The starting design was a helical minibinder of 93 residues, set against a PAS domain-containing protein from Pseudomonadota. All structures and binding effects described here were computed, and none was measured.

Target sequence: ANSMNHDLLSSESGFAWLRLWAESTSDFSIFALSRPGVVATWNPGGERMQGYRPDEIIGQPLALLYPPESRALGAPEAALHAAAQTGRHVEEGWRIRKDGTPFWANVAMTALRDGNNALIGFGTVISDMSDKKA

Starting binder sequence: SISIEEVRSPEDFLEFLETEEFLEIFKSGKFIEFMKKIAERLEDYEDFKEKISEKFDEIEELGEPEEGSIEGIALMIEFMVFLRSLANARKNQ

Predicted complex (target, then binder):
């Protein structure tokens, strides 16, 4: 699948700087997705919150982060579609950590566009709402 | 390293994105103030000015996210990706 190698080269040239920025925080999971929804970057917050190291999750589909029931209902695809259509998508819902435990997440997903306004991927920010208190 | 007050060109903007000052702005979530400052620093570049103005119009229509919120961080990421791509396109001309 040479298209995956192309997406990885795109993450090296297009998203590497996002990785550097996001490495400054562990309070949020912050990562970029390629246009088809493949994880391109992964910050310390994602590792702490969701349990995956970068070498385990970069190159994997967004769907891996969703519970199986949500995957079956097409939730990952719906989120990508919504972000692409509106430019900015926010949702709350269950996500699943590497060890299989669920957590209630608040998720912001935005369409990432180049200088010609062409879609190149998505930016995702997740907070863990398990102990949410106002 | 270059400060935001020294940003006067797209090339300066690209250099600024690599600085600790930018990282502190990113972590703070004060994206509107930052976006306004960049617009001022790049005012002589009509393509940047126009694109930034369009982004402000979009933000106004959708509502400003709360400072430090995940939506605000996502918006800052979106804005920076857009402008970095535009600046890189000029650099390669």
């Amino acid at each position: 699948a040479n298209s995956m190698n192309h997406d990885l080269l795109s993450s090296e040239s297009g998203f590497a700087w996002l990785r550097l920025w996001a490495e400054s925080t562990s309070d949020f999971s912050i990562f970029a997705l390629s246009r088809p929804g493949v994880v391109a970057t992964w910050n310390p917050g994602g590792e702490r919150m969701q349990g995956y190291r970068p070498d385990e999750i970069i190159g994997q589909p967004l769907a891996l982060l969703y519970p199986p029931e949500s995957r079956a209902l097409g939730a990952p695809e719906a989120a990508l579609h919504a972000a692409a259509q509106t430019g900015r998508h926010v949702e709350e819902g269950w996500r699943i950590r590497k060890d299989g435990t669920p957590f209630w997440a608040n998720v912001a997903m935005t369409a990432l566009r180049d200088g010609n306004n062409a879609l190149i991927g998505f930016g995702t920010v997740i907070s863990d709402m398990s102990d949410k208190k106002a | 390293s270059i400060s935001i007050e020294e940003v006067r060109s797209p090339e300066d903007f690209l250099e600024f994105l690599e600085t600790e000052e930018f990282l502190e702005i990113f972590k703070s979530g004060k994206f509107i103030e930052f976006m306004k400052k960049i617009a001022e620093r790049l005012e002589d570049y009509e393509d940047f000015k126009e694109k930034i103005s369009e982004k402000f119009d979009e933000i106004e229509e959708l509502g400003e996210p709360e400072e430090g919120s995940i939506e605000g961080i996502a918006l800052m990421i979106e804005f920076m990706v857009f402008l970095r791509s535009l600046a890189n396109a000029r650099k390669n001309q």

The binder's fifth helix made most of the interface. Its Ile70 and Ile73 sat against target Phe28 and Val125, Ala74 and Glu78 met target Thr110 on a strand, and Met80, Val81 and Arg84 gathered around target Trp17. Phe82, Ser85 and Leu86 of the same helix reached the target loop around Gly115. Elsewhere, binder Leu17 in the first helix and Phe22, Leu23 and Phe26 in the second lay against Trp21 on a target helix.

The first variant carried I70N, in the fifth helix, and retained about the predicted affinity of the starting design. Ile70 had touched target Phe28, Asn106, Val107, Ala108 and Val125. Asparagine kept Phe28 and Val125 and formed hydrogen bonds to target Asn106 and Ser127, while binder Glu78 lost its hydrogen bond to target Thr110 and the Ala74 backbone gained one. The new polar contacts may have roughly paid for the lost packing. Ile70 stayed.

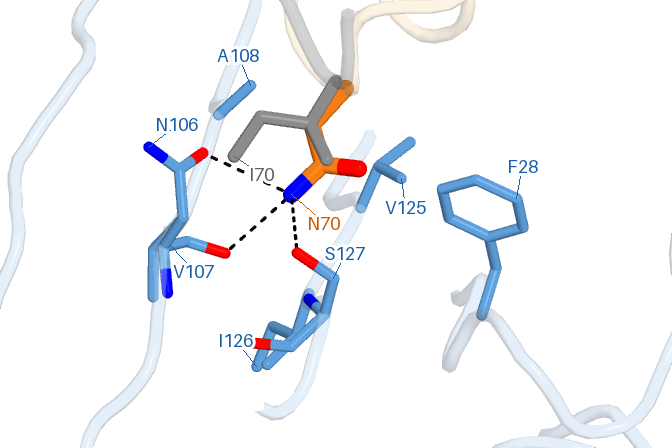
The I70N substitution, with the old side chain in gray, the new one in orange, and target residues including Phe28, Asn106, Val125 and Ser127 in blue. The close-ups each come from a single predicted structure, whose polar contacts are dashed; some don't hold up in repeat predictions, and the text doesn't count them.

F82R, farther along that helix, was set against the starting design, and its predicted binding was far inferior. Phe82 had rested on target Gly115, whereas arginine made a hydrogen bond to target Asn117 instead, and binder Val81 came away from target Trp17. Glycine leaves its backbone exposed for a flat ring to cover, and a flexible, charged side chain was probably a poor replacement. The substitution was dropped.

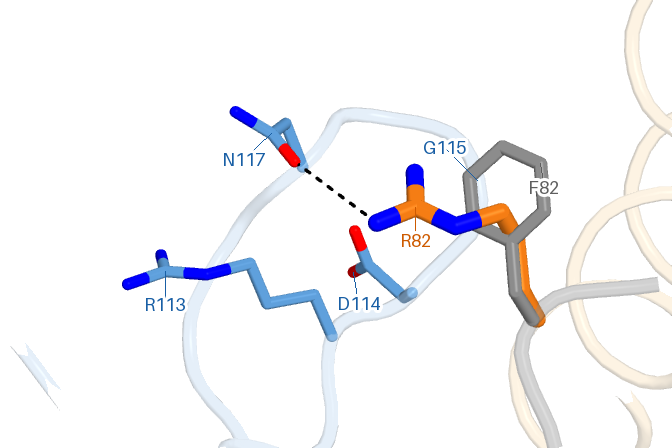
F82R beside target Arg113, Asp114, Gly115 and Asn117.

With A74M, also in the fifth helix, the complex was predicted to bind much less tightly. Ala74 had touched target Thr110, and methionine reached target Arg88, Ala108 and Met109 as well. More contacts need not mean a better fit: the helix lay close to the target's strands here, and a long side chain may have crowded the gap. Alanine was kept.

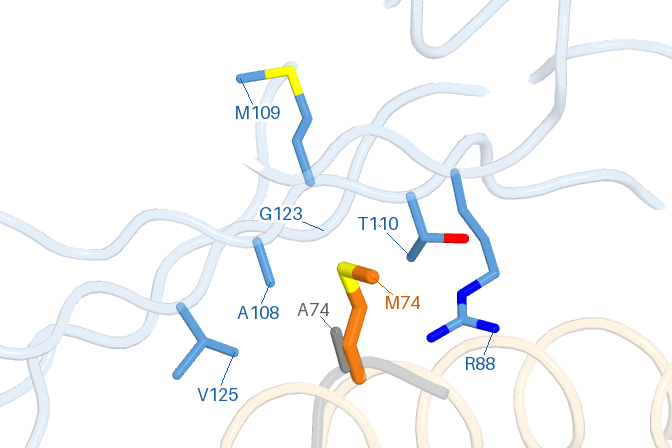
A74M among target residues including Arg88, Ala108, Met109 and Thr110.

For F82Y, the computed binding outlook was positive relative to the starting design. Tyrosine preserved the ring's contact with target Gly115 and added one with Asp114, with no changes elsewhere. Unlike arginine, it plausibly covered the same flat patch while offering a polar edge to an acidic neighbor, although no new hydrogen bond appeared. This variant became the best design so far, and Tyr82 was carried forward.

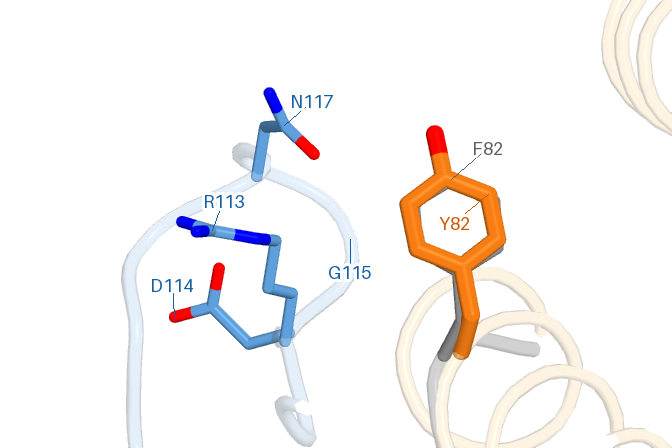
F82Y beside target Arg113, Asp114, Gly115 and Asn117.

In the I73F variant, the modelled hold on the target was weaker than in the best design so far. Both side chains lay against target Phe28 and Val125 from the fifth helix, so the larger ring found no new partner, and binder Phe26 lost a contact with target Ile30. The extra bulk may have disturbed its neighbors in an already filled space. Ile73 remained.

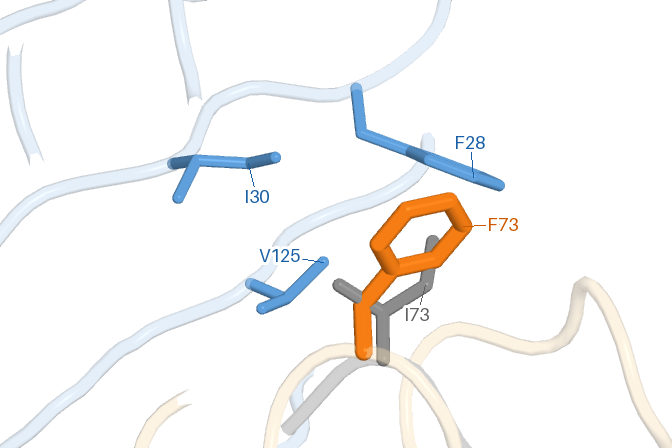
I73F with target Phe28, Ile30 and Val125.

E66R, in the binder loop before the fifth helix, seemed to hurt predicted binding. Neither glutamate nor arginine made a lasting contact with the target, yet the binder shifted. Its Leu17 and Phe22 left target Trp21 for Phe15 and Trp17, respectively. The local contacts did not explain why this charge reversal moved the binder, and it was not kept.

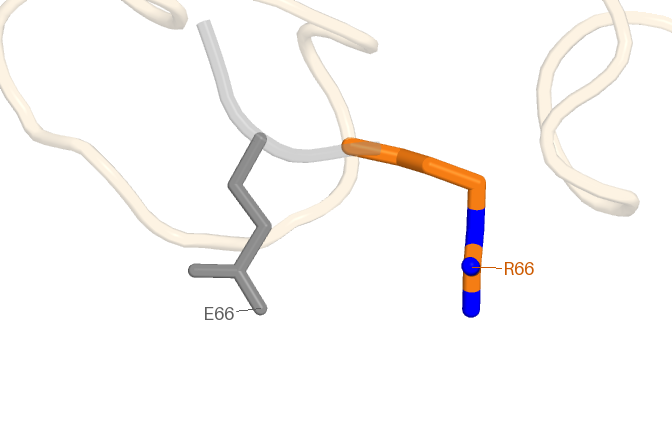
E66R, with the old binder laid onto the new pose and no target residue near enough to draw.

E78V, in the fifth helix, left predicted affinity greatly diminished. Valine touched target Thr110 just as glutamate had, while the backbone of binder Leu17 lost its hydrogen bond to target Trp21. A valine side chain cannot accept the hydrogen bond that Glu78 made with Thr110 in some models, and its branching suits helices poorly. Either could have contributed, and Glu78 was retained.

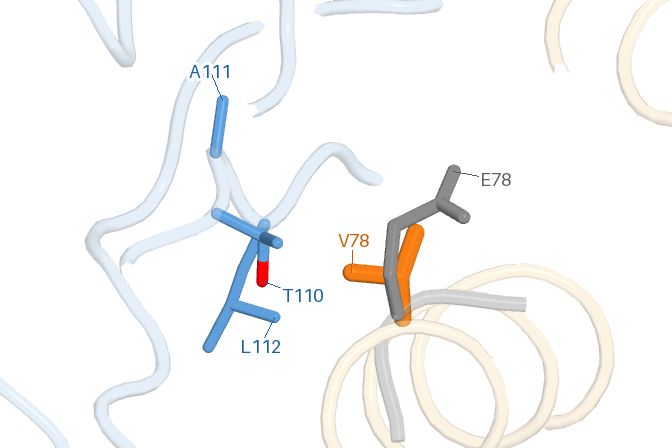
E78V against target Thr110, Ala111 and Leu112.

When A74P was compared with the best design so far, its computed binding proved far inferior. Ala74 had only grazed target Ala108, Thr110 and Val125, and with proline the binder could not be placed reliably, so there were no new contacts to interpret. Proline lacks the backbone amide hydrogen that a helix relies on and may have distorted this one. Together with A74M, the result suggested a need for a small, helix-friendly residue, and alanine stayed.

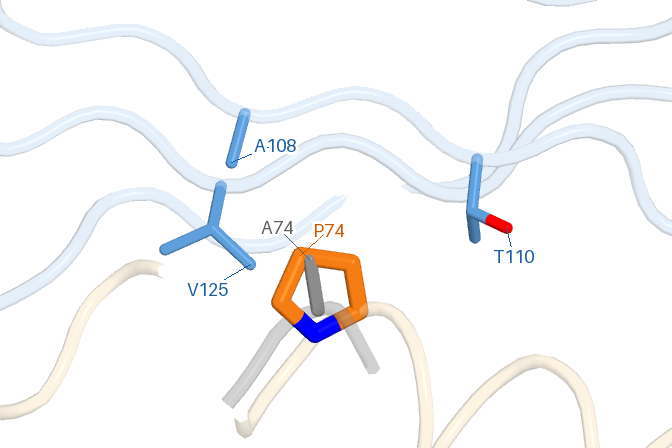
A74P near target Ala108, Thr110 and Val125.

The complex carrying E71P, early in the fifth helix, was expected to bind less tightly than the best design so far. Proline kept glutamate's contact with target Val90, and binder Lys51 even gained a hydrogen bond to the backbone of target Gly115. These contacts did not account for the decline, though backbone strain or the missing charge might have. The substitution was set aside.

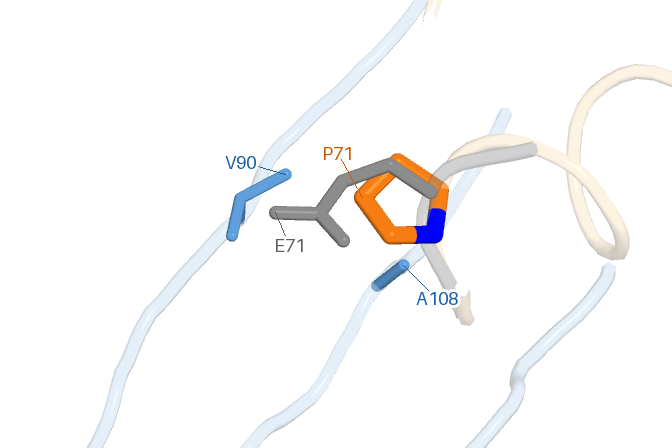
E71P with target Val90 and Ala108.

The predicted outlook for F22R, in the second helix, was favorable. Phe22 had simply leaned on target Trp21, whereas arginine touched both Trp21 and Leu20 and hydrogen-bonded to the Leu20 backbone. Its long stem can lie along an aromatic ring while its tip reaches a carbonyl, which may explain the gain. Binder Ile25 and Phe34 also joined the packing on target Trp21, and Lys51 bonded to the backbone of target Gly115, although binder Leu17 lost its backbone hydrogen bond. The variant with Arg22 and Tyr82 became the best design so far.

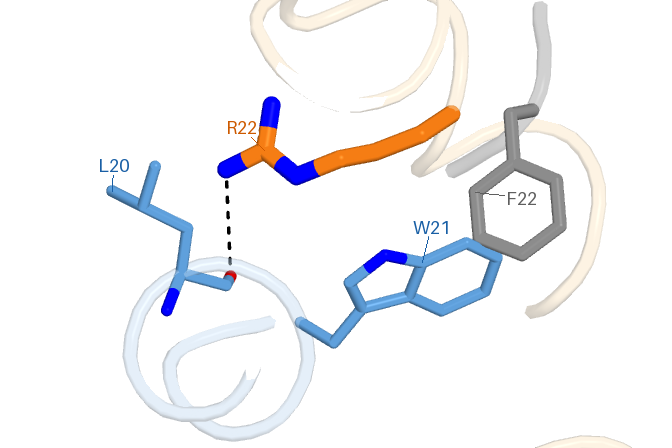
F22R beside target Leu20 and Trp21.

In the V81I variant, the computed association was much weaker than in the best design so far. Isoleucine met the same target residues as valine, Trp17 and Leu112, from the fifth helix. The losses appeared in the second helix, where Arg22 let go of target Leu20 and Ile25 left target Trp21. One added carbon in a snug site may have been enough to tilt the binder away from contacts elsewhere. Val81 was kept.

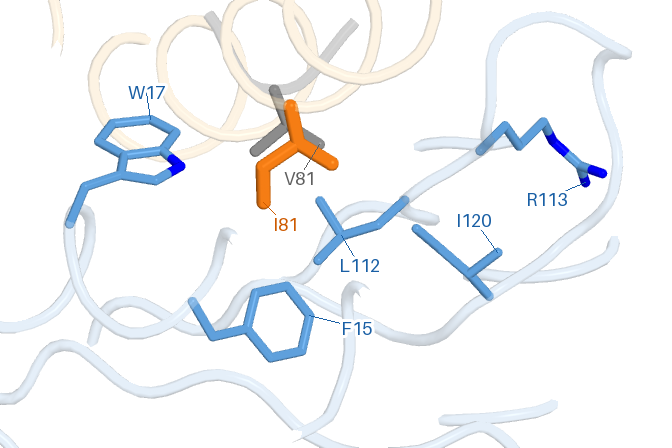
V81I among target residues including Phe15, Trp17, Leu112 and Ile120.

I70N was tried again, now alongside Arg22 and Tyr82, and appeared to harm predicted binding. Asparagine again traded packing on target Val107 and Ala108 for hydrogen bonds to Asn106 and Ser127, and binder Glu71 gained a salt bridge to target Arg88. However, binder Leu17 and Ile25 left target Trp21, and Arg22 lost its hydrogen bond. A formerly even trade apparently cost more once it disturbed the newer arrangement around Trp21, a reminder that a substitution's effect depends on its background. Ile70 stayed.

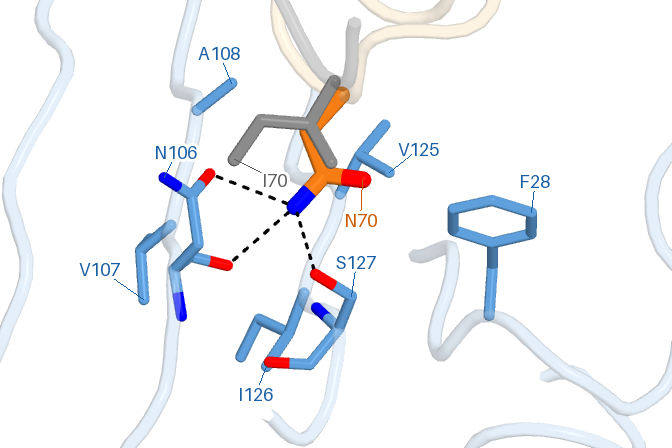
I70N with target residues including Phe28, Asn106, Val125 and Ser127.

With F26D, in the second helix, predicted affinity fell sharply. Phe26 had spanned target Trp21 and Ile30, but aspartate held no stable contact with the target. Binder Leu17 also parted from target Trp21, and Arg22 from target Leu20. A short, charged side chain is costly to bury and probably could not fill this hydrophobic site. The variant was discarded.

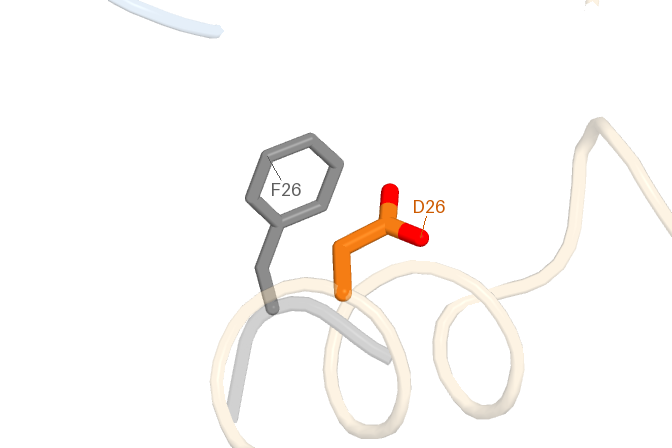
F26D, with the old binder superimposed on the new pose and no target residue close enough to show.

Set against the best design so far, I73V showed far poorer modelled binding. Valine still touched target Phe28 and Val125 and also met Trp21, but binder Leu17, Arg22 and Ile25 all lost their packing on that tryptophan. The smaller side chain may have let the surfaces settle differently. Since the larger phenylalanine had also done worse, this site seemed to select for size and shape as well as hydrophobicity, and isoleucine remained.

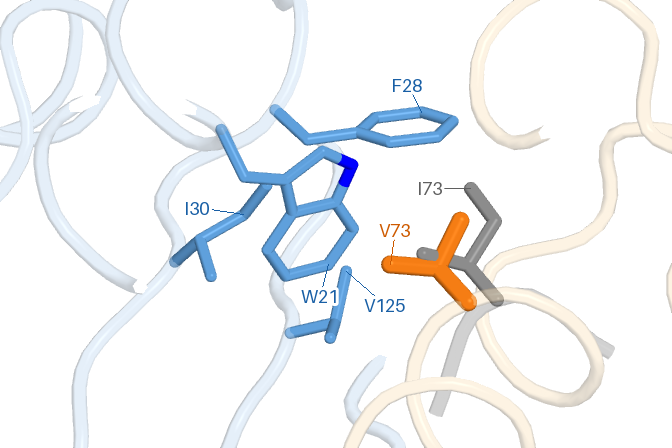
I73V with target Trp21, Phe28, Ile30 and Val125.

The R22W complex was predicted to hold together much less tightly than the best design so far. Arginine's hydrogen bond and packing at target Leu20 and Trp21 disappeared, and tryptophan found no consistent partner. Binder Leu17 and Ile25 lost target Trp21 too. Both aromatic residues seen at this position fared worse than arginine, which suggested that flexible reach and a polar tip mattered more than ring area. Arg22 was kept.

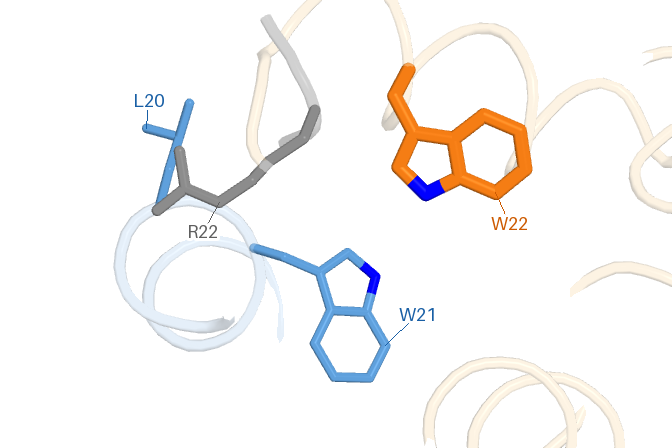
R22W beside target Leu20 and Trp21.

For F26V, the computed binding outlook was negative. Valine kept phenylalanine's contact with target Trp21 but did not reach Ile30, and binder Leu17, Ile25 and Phe34 drew away from Trp21. The penalty was milder than with aspartate, consistent with a site that needed both hydrophobic character and enough length to bridge the two target residues. Phe26 stayed.

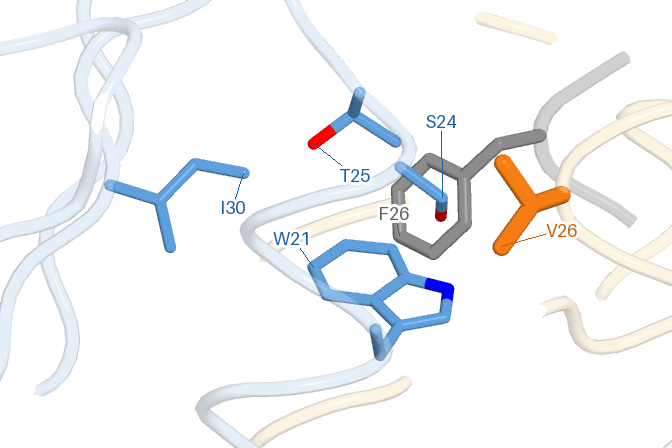
F26V with target Trp21, Ser24, Thr25 and Ile30.

The best design overall combined F22R and F82Y. It was predicted to bind far better than the starting design, and its interface was modelled with confidence.

Final binder sequence: SISIEEVRSPEDFLEFLETEERLEIFKSGKFIEFMKKIAERLEDYEDFKEKISEKFDEIEELGEPEEGSIEGIALMIEFMVYLRSLANARKNQ

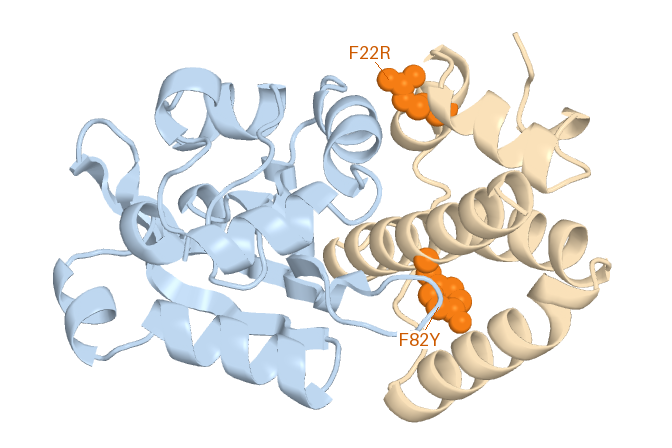
The whole final complex, with the target in pale blue, the binder in pale orange, and the side chains changed by F22R and F82Y as orange spheres.

The predictions favored a binder whose fifth helix fitted closely against the target's strands. That meant isoleucine at binder positions 70 and 73 against target Phe28 and Val125, a small alanine at 74 and glutamate at 78 beside target Thr110, and valine at 81 between target Trp17 and Leu112. At binder position 82 they preferred an aromatic ring, best of all tyrosine, over target Asp114 and Gly115. Around target Trp21 they favored a hydrophobic cluster, with binder Phe26 bridging to target Ile30 and binder Arg22 reaching the backbone of target Leu20.

They disfavored changes of size at binder positions 73, 74 and 81, proline at 71 or 74, asparagine at 70 in the improved design, valine at 78, arginine at 66 or 82, a small or charged residue at 26, and tryptophan at 22. Many of the poorer variants loosened the contacts around target Trp21, even from a distance, so the predictions favored keeping that cluster intact wherever a substitution was made.